# Fitting a nanobody to a DNA primase

The starting design is a 123-residue nanobody set against DNA primase from unclassified Acidobacteriota, possibly a single domain of it.

Target: MAEKTLTELLEKLIDAGFSLRSLPAYPRHLATEKYNFVALLEWSKDNHWRQFSAAGLLIDGQIALLMARDGQSLFICKTKEIPADDAMMGQYHQFQHELENVLVAHSNPSAAMIG

Starting design: DVQLVESGGGLVQPGGSLRLSCVASGFTLGDVDAGWVRQAPGKGLEWVSYITESGRTFYADSVEGRFAISRDNAKNTLYLQMNRLKPEDTAVYYCAKEYFAVFFAAFYDLDIAGQGTQVTVSS

Folding the sequences together gives this model.
């Protein structure tokens, strides 16, 4: 069941312009990427595909997470702190919006009817 | 053995406050980066707050100004003061050591994170 719904999800992601990745730093998760942003995916206990974690900026095979300090937004991983400018924030929000649309459309009719 | 034990969760009304604690053993908390991660029902993991070994602090946009991370090296304990709590803050909160990639790789093994403490914000 998860394999068949995964194939359908991957087709929707590709149609929406996402790339699929396998990141060595995150061996248990399939990653989806667009605009240099990445999200890890998981099969939930509620029987649908969802983000495993918040999306981030892909840097050197690692996910830099969006955080704030003193009102300034930054993408942070262990070795780098990158201030988020308006263009990066715009693309981050666009990435998240597009991904949510794919994930909701993939699960919504079945999830709503079941429960 | 490395252990992290979270406590301080509970049921609270919107606008209320809670203080989470995480007692570390088997390593020196002040020598590593550490933070708090939460998982809301049906959602993925979200880094809530992060403190570097040098003491710099970072927060998710949704909690900045309401939550405060701190560390007491004498007690080897990490804290999260949560104020003006909202229903959206309802989640299991985990204390985590190390940087983000190591946490994700080890999360299901629970070697680097504790068992979590439930925070429920409801009227």
């Amino acid at each position: 069941m998860a394999e068949k719904t995964l194939t359908e999800l991957l087709e929707k992601l590709i149609d929406a312009g996402f790339s699929l990745r396998s990141l060595p730093a995150y061996p248990r998760h399939l990653a989806t990427e667009k605009y240099n942003f990445v999200a890890l995916l998981e099969w939930s206990k509620d029987n649908h595909w969802r983000q495993f974690s918040a999306a981030g900026l892909l840097i050197d095979g690692q996910i830099a997470l969006l955080m704030a300090r003193d009102g300034q937004s930054l993408f942070i991983c262990k070795t780098k702190e990158i201030p988020a400018d308006d263009a990066m924030m715009g693309q981050y929000h666009q990435f998240q919006h597009e991904l949510e649309n794919v994930l909701v459309a993939h699960s919504n009719p079945s999830a709503a009817m079941i429960g | 053995d490395v252990q992290l034990v979270e406590s301080g969760g509970g049921l609270v009304q919107p606008g209320g406050s809670l203080r989470l604690s995480c007692v570390a053993s088997g390593f020196t908390l002040g020598d590593v980066d550490a933070g708090w991660v939460r998982q809301a029902p049906g959602k993925g993991l979200e880094w809530v707050s992060y403190i570097t070994e040098s003491g710099r602090t970072f927060y998710a946009d949704s909690v900045e100004g309401r939550f405060a991370i701190s560390r007491d090296n004498a007690k080897n304990t990490l804290y999260l003061q949560m104020n003006r709590l909202k229903p959206e803050d309802t989640a299991v909160y985990y204390c985590a050591k190390e940087y983000f990639a190591v946490f994700f790789a080890a999360f299901y093994d629970l070697d680097i994170a504790g068992q979590g403490t439930q925070v429920t914000v409801s009227s």

Binder Leu45 and Tyr59 pair backbone to backbone with the target. Binder Phe58 lies across target strands, while CDR3, the third antigen-binding loop, reaches target Tyr26, Arg28, Phe52 and Lys78.

All structures and binding effects here are computed, not measured, and may be mistaken. Numbering is sequential along each chain rather than by an antibody scheme, and residues are the binder's unless marked as the target's. Each mutant is built on, and compared with, the best so far: the working design.

## The strand face and CDR3

Mutant 1 puts tyrosine in place of Phe58, glutamate in place of Ala101 and proline in place of Leu110. Phe58 touches target Met67, Arg69, Ile76 and Glu81; Ala101 meets target Tyr26; Leu110 has no lasting partner. Which binds more tightly, mutant or starting design?

Result: The mutant, by prediction, and it becomes the working design. Tyr58 hydrogen-bonds to target Glu81 and Glu101 to target Gln62, while Pro110 stays unengaged. Either new bond may help.

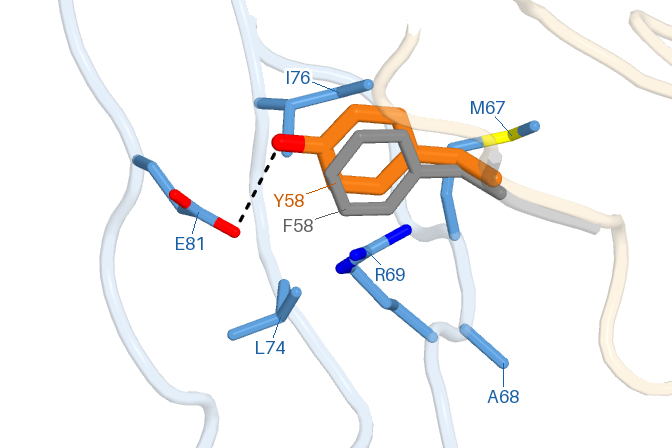
Tyrosine (orange, new) in place of Phe58 (gray, old), with target Met67, Arg69, Ile76 and Glu81 (blue). The close-ups each come from a single predicted structure, whose polar contacts are dashed; some don't hold up in repeat predictions, and the text doesn't count them.

Mutant 2 has tryptophan in place of Tyr59, which pairs with target Ala68, and methionine in place of Phe104, which touches target Tyr26, Phe52 and Ser53. Could this weaken binding?

Result: Unlikely; predicted binding stays similar, and neither swap is kept. Those contacts persist, probably because backbone pairing tolerates different side chains and methionine remains hydrophobic.

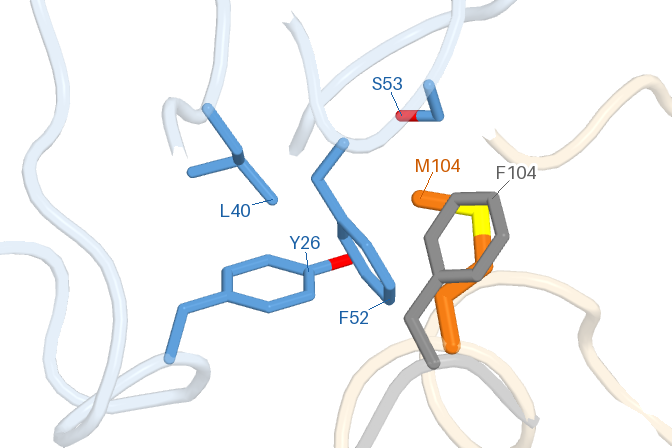
Methionine in place of Phe104, with target Tyr26 and Phe52.

Mutant 3 has isoleucine in place of Tyr59, methionine in place of Tyr99 and alanine in place of Phe100. The originals meet target Ala68, Lys78, and Leu65 plus Ile76, respectively. Should you expect a boost?

Result: No, expect a steep decline. Ile59 still pairs and Met99 touches target Ile76 through Lys78, but Ala100 loses target Ile76. Lost aromatic bulk may be responsible.

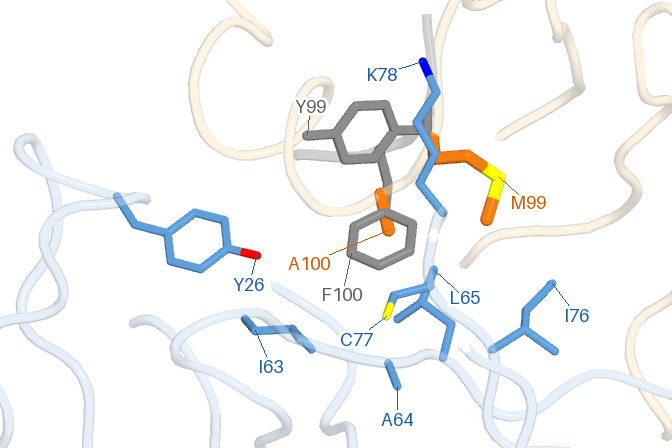
Methionine and alanine in place of Tyr99 and Phe100, with target Leu65, Ile76 and Lys78.

Mutant 4 has isoleucine in place of Glu101, which meets target Ala25, Tyr26 and Gln62, and valine in place of Phe104, against target Tyr26, Phe52 and Ser53. Does this sacrifice strength?

Result: Yes, much predicted strength is lost. Ile101 keeps only target Ala25; Val104 retains both aromatic partners. Losing glutamate's hydrogen bond may matter.

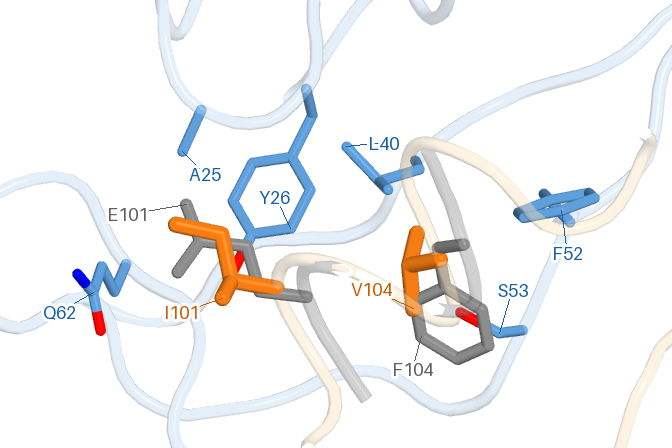
Isoleucine and valine in place of Glu101 and Phe104, with target Tyr26 and Gln62.

Mutant 5 has aspartate in place of Val102, which lacks a regular partner, and again valine in place of Phe104, against target Tyr26, Phe52 and Ser53. Does it at least match the working design?

Result: Yes, it is predicted to surpass it, and both swaps carry forward. Asp102 forms a salt bridge with target Lys78, a plausible source of the gain. Val104 still reaches both rings.

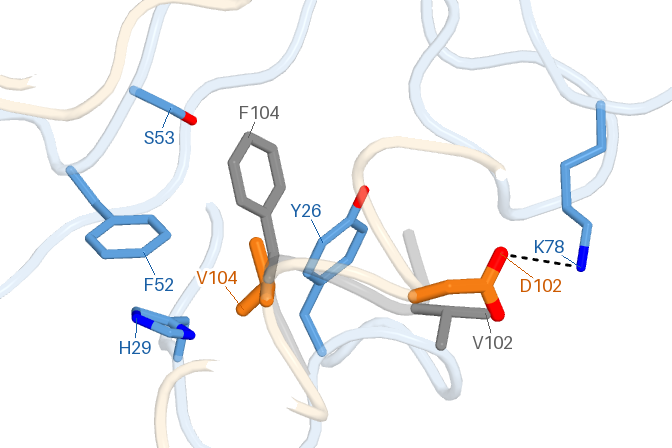
Aspartate and valine in place of Val102 and Phe104, with target Tyr26, Phe52 and Lys78.

## Around the target's Tyr26 and Arg28

Mutant 6 has valine in place of Leu29, leucine in place of Phe107 and glutamate in place of Tyr108. Only Tyr108 has lasting contacts, with target Arg28, His29 and Phe52. Is this an upgrade?

Result: No, a predicted wash, and it is set aside. Glu108 forms a salt bridge with target Arg28, perhaps offsetting lost ring contacts.

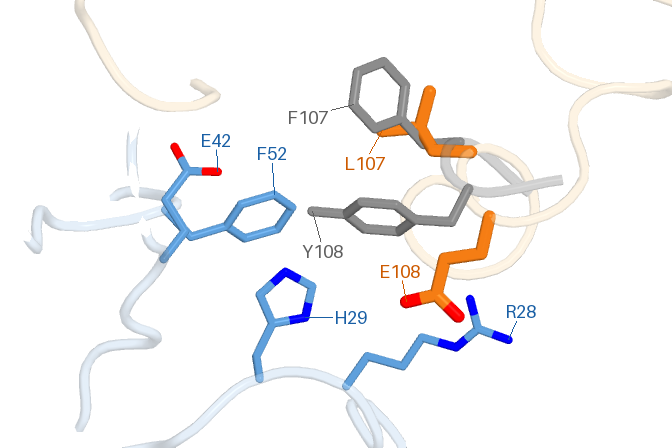
Leucine and glutamate in place of Phe107 and Tyr108, with target Arg28 and His29.

Mutant 7 has histidine in place of Phe100, which touches target Tyr26, Ser53 and Leu65, and glutamate in place of Tyr108, beside target Arg28, His29 and Phe52. Which binds more tightly, mutant or working design?

Result: The working design, by a wide predicted margin. The binder shifts, and His100 only grazes target Lys78. Since Glu108 is tolerated in mutant 6, losing hydrophobic Phe100 is the likelier cause.

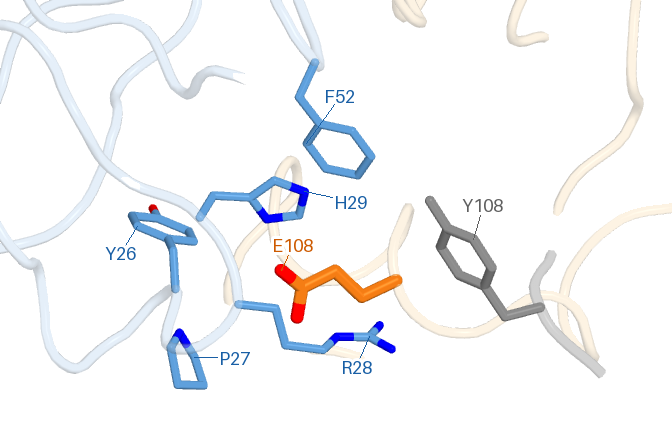
Glutamate in place of Tyr108, with target Arg28, His29 and Phe52, the old binder overlaid on the new pose.

Mutant 8 has just leucine in place of the unengaged Phe107 and glutamate in place of Tyr108, beside target Arg28, His29 and Phe52. Could this weaken binding?

Result: Unlikely; modelled binding is similar, and the working design stands. The salt bridge to target Arg28 returns, and the resemblance to mutant 6 suggests Val29 matters little.

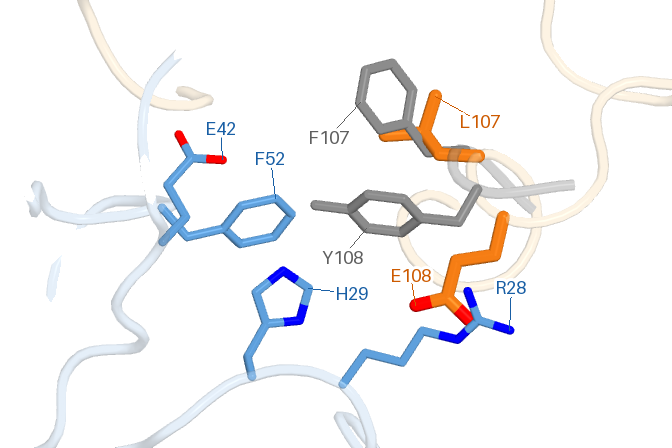
Leucine and glutamate in place of Phe107 and Tyr108, with target Arg28 and Phe52.

Mutant 9 has isoleucine in place of Glu101, now salt-bridged to target Lys78, and serine in place of Val104, against target Tyr26 and Phe52. Should you expect a boost?

Result: No, expect a large decline. Ile101 disengages and Ser104 keeps only target Phe52, so lost charge pairing and hydrophobic contact may both contribute.

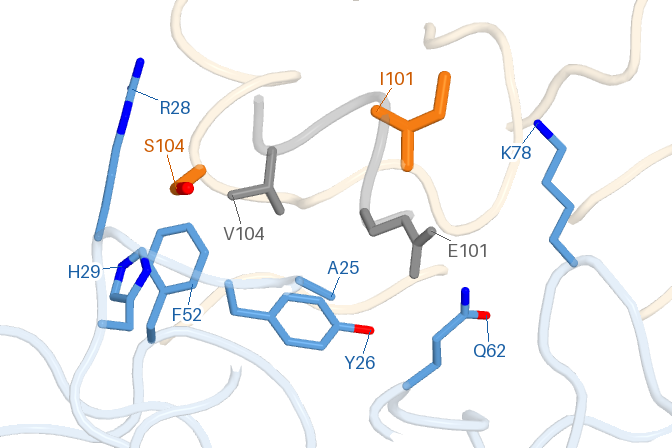
Isoleucine and serine in place of Glu101 and Val104, with target Tyr26, Phe52 and Lys78.

## Beside the target's Arg69

Mutant 10 has glutamate in place of Thr57, whose backbone bonds to target Arg69, and lysine in place of Val104, against target Tyr26 and Phe52. Does this sacrifice strength?

Result: Yes, predicted strength falls sharply. Glu57 loses the bond; Lys104 bonds to target Ala25 but leaves target Phe52. A charge may suit that aromatic patch poorly.

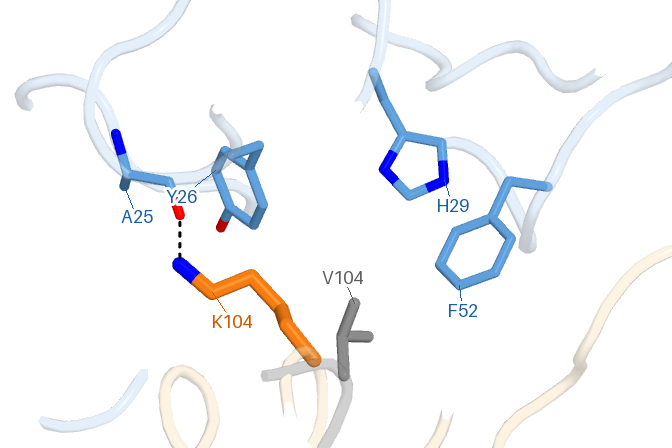
Lysine in place of Val104, with target Ala25, Tyr26 and Phe52.

Mutant 11 has glutamate in place of Thr57, aspartate in place of Tyr58 and glutamine in place of Glu98. Thr57 bonds to target Arg69, Tyr58 spans the strand face, and Glu98 grazes target Lys78. Does it clear the working design's bar?

Result: No, it is predicted to fall far short. Asp58 forms a salt bridge with target Arg69 but abandons target Leu74, Ile76 and Glu81, and Glu57 again loses its bond. Charge pairing apparently cannot cover those losses.

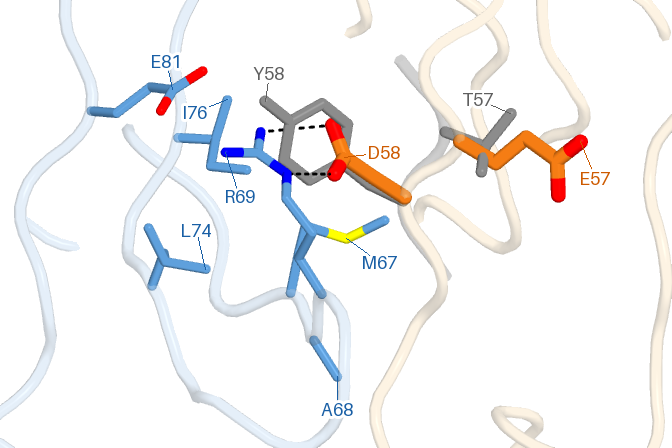
Glutamate and aspartate in place of Thr57 and Tyr58, with target Met67 and Arg69.

Mutant 12 has histidine in place of Tyr58, bonded to target Glu81, and tyrosine in place of Glu101, paired with target Lys78. Would that be an upgrade?

Result: No, a large predicted downgrade. His58 bonds to target Arg69 instead, and Tyr101 trades the salt bridge for contacts including target Ile63 and Leu65. Either exchange could be costly.

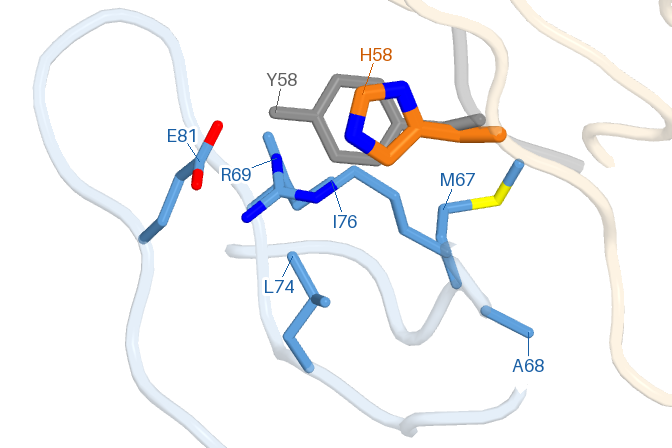
Histidine in place of Tyr58, with target Arg69 and Glu81.

## The target's Arg28 and His29

Mutant 13 has histidine in place of Tyr59, paired with target Ala68, and arginine in place of Tyr108, beside target Arg28, His29 and Phe52. Which binds more tightly, mutant or working design?

Result: The working design is predicted to, by far. His59 preserves the pairing, but Arg108 disengages, plausibly repelled by target Arg28.

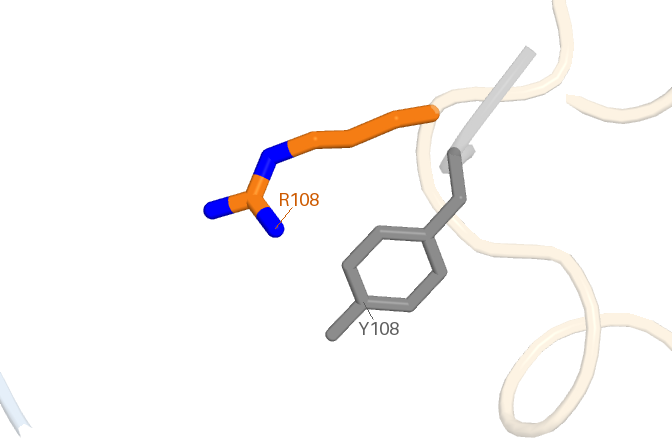
Arginine in place of Tyr108, the old binder overlaid on the new pose, with no target residue near enough to draw.

Mutant 14 has aspartate in place of Glu53, leucine in place of Phe107 and glutamate in place of Tyr108. Only Tyr108 consistently touches the target, at its Arg28, His29 and Phe52. Could this weaken binding?

Result: Unlikely; predicted binding holds level, and nothing is kept. Glu108 pairs with target Arg28, while Asp53 finds no partner and seems to add little to mutant 8.

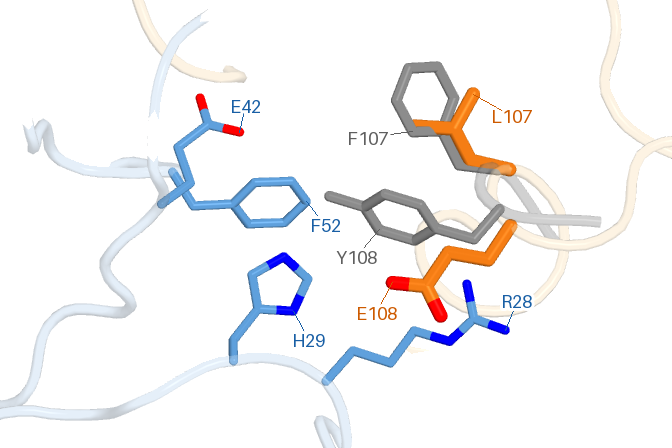
Leucine and glutamate in place of Phe107 and Tyr108, with target Arg28 and His29.

Mutant 15 has only aspartate in place of the unengaged Glu53 and glutamate in place of Tyr108, beside target Arg28, His29 and Phe52. Should you expect a boost?

Result: Yes, a boost is predicted, and both swaps carry forward. Glu108 hydrogen-bonds to target His29 and, through its backbone, target Arg28. Comparison with mutant 14 favors keeping Phe107, though direct contacts do not explain why.

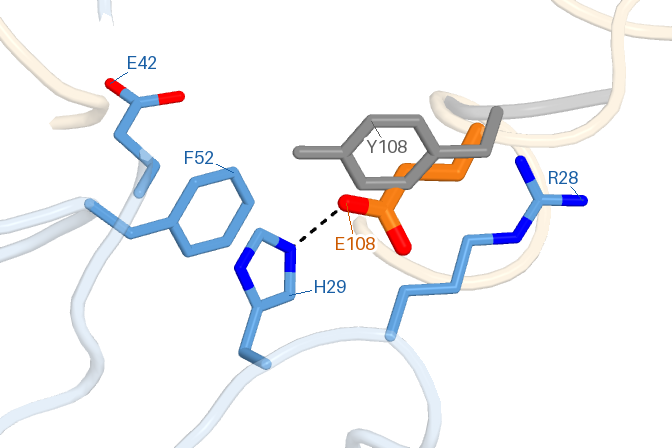
Glutamate in place of Tyr108, with target Arg28 and His29.

## The target's strands and Lys78

Mutant 16 has arginine in place of Tyr99, bonded to the backbone of target Ile63, Leu65 and Ile76, and glycine in place of Glu108, bonded to target Arg28 and His29. Does this sacrifice strength?

Result: Yes, heavily, by prediction. Arg99 touches only target Lys78 and Gly108 disengages. Both sets of lost bonds probably count.

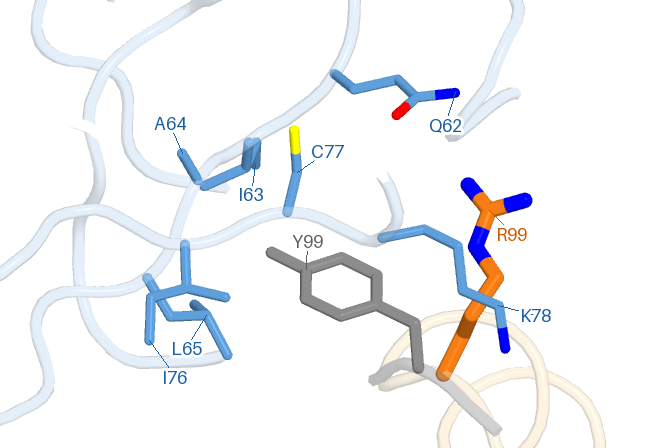
Arginine in place of Tyr99, with target Ile63, Ile76 and Lys78.

Mutant 17 has phenylalanine in place of Tyr50, histidine in place of Arg56 and glutamate in place of Asp102. Tyr50 grazes target Met67 and Ile76, Arg56 abuts target Arg69, and Asp102 pairs with target Lys78. Is it at least as good as the working design?

Result: Yes, a predicted match, though not adopted. Glu102 preserves the salt bridge. Reduced repulsion from target Arg69 may balance Tyr99's lost hydrogen bonds.

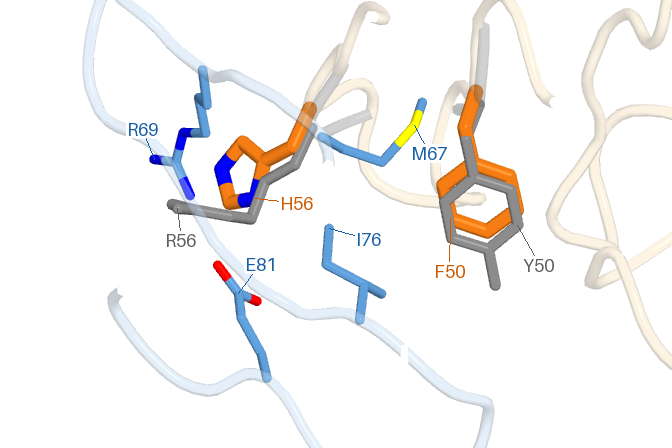
Phenylalanine and histidine in place of Tyr50 and Arg56, with target Met67 and Arg69.

Mutant 18 has aspartate in place of Thr57, leucine in place of Tyr59 and lysine in place of Tyr99. The originals bond to target Arg69, target Ala68 and the target's strand backbone, respectively. Is this an upgrade?

Result: No, a severe predicted downgrade. Leu59 still pairs, but Asp57 loses its bond and Lys99 disengages, making those two the likelier causes.

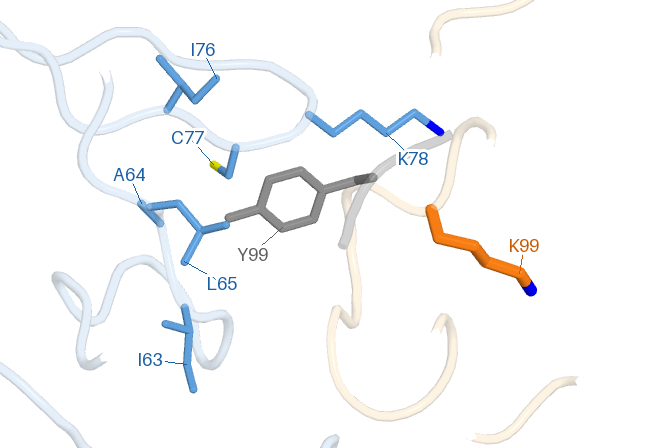
Lysine in place of Tyr99, with target Ile63, Ile76 and Lys78.

Mutant 19 has glutamine in place of Glu98, which grazes target Lys78, and lysine in place of Glu101, against target Ala25, Tyr26 and Lys78. Which binds more tightly, mutant or working design?

Result: The working design, by a large computed margin. Gln98 loses touch and Lys101 meets only target Lys78. Removing acids and adding positive charge there probably creates repulsion.

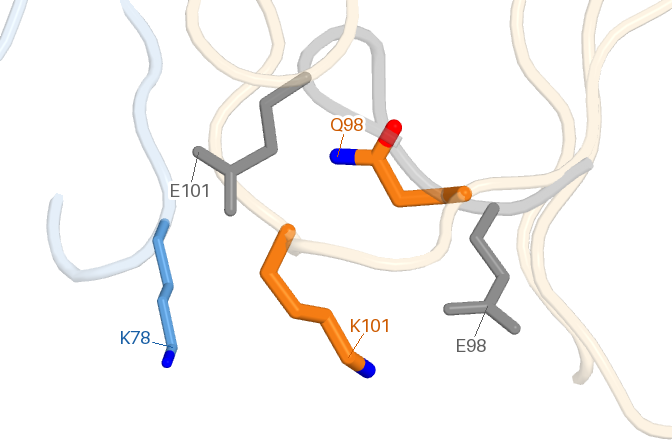
Glutamine and lysine in place of Glu98 and Glu101, with target Lys78, the old binder overlaid on the new pose.

## The whole interface

Mutant 15 is the best overall, predicted to bind far better than the start. It carries Asp53, Tyr58, Glu101, Asp102, Val104, Glu108 and Pro110.

Final design: DVQLVESGGGLVQPGGSLRLSCVASGFTLGDVDAGWVRQAPGKGLEWVSYITDSGRTYYADSVEGRFAISRDNAKNTLYLQMNRLKPEDTAVYYCAKEYFEDFVAAFEDPDIAGQGTQVTVSS

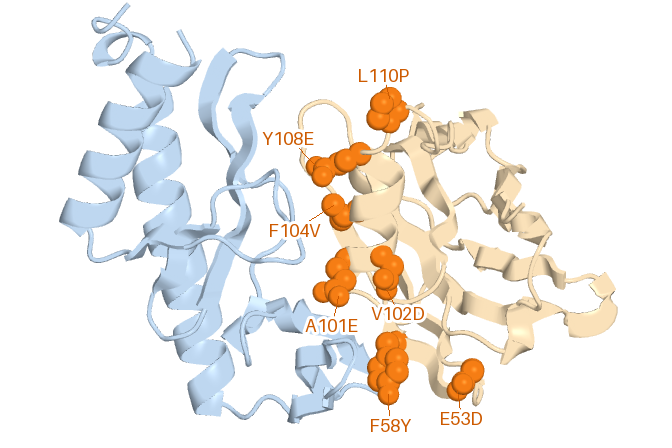
The final complex, target pale blue and binder pale orange, with changed side chains as orange spheres.

The predictions favor backbone bonds from Leu45, Thr57 and Tyr59, with aromatic side chains on the target's strands: tyrosine at 58 and 99 for packing and hydrogen bonding, and phenylalanine at 100. They favor acids at 101 and 102 near target Lys78, and a hydrophobic residue at 104 against target Tyr26 and Phe52. Position 108 accepts tyrosine or glutamate, with glutamate faring best alongside Asp53 and Phe107.

They disfavor positive charge at 99, 101 or 108, isoleucine at 101, acids at 57, polar residues at 104, and smaller side chains at 58 or 100. Because every mutant combines swaps, these preferences remain inferences.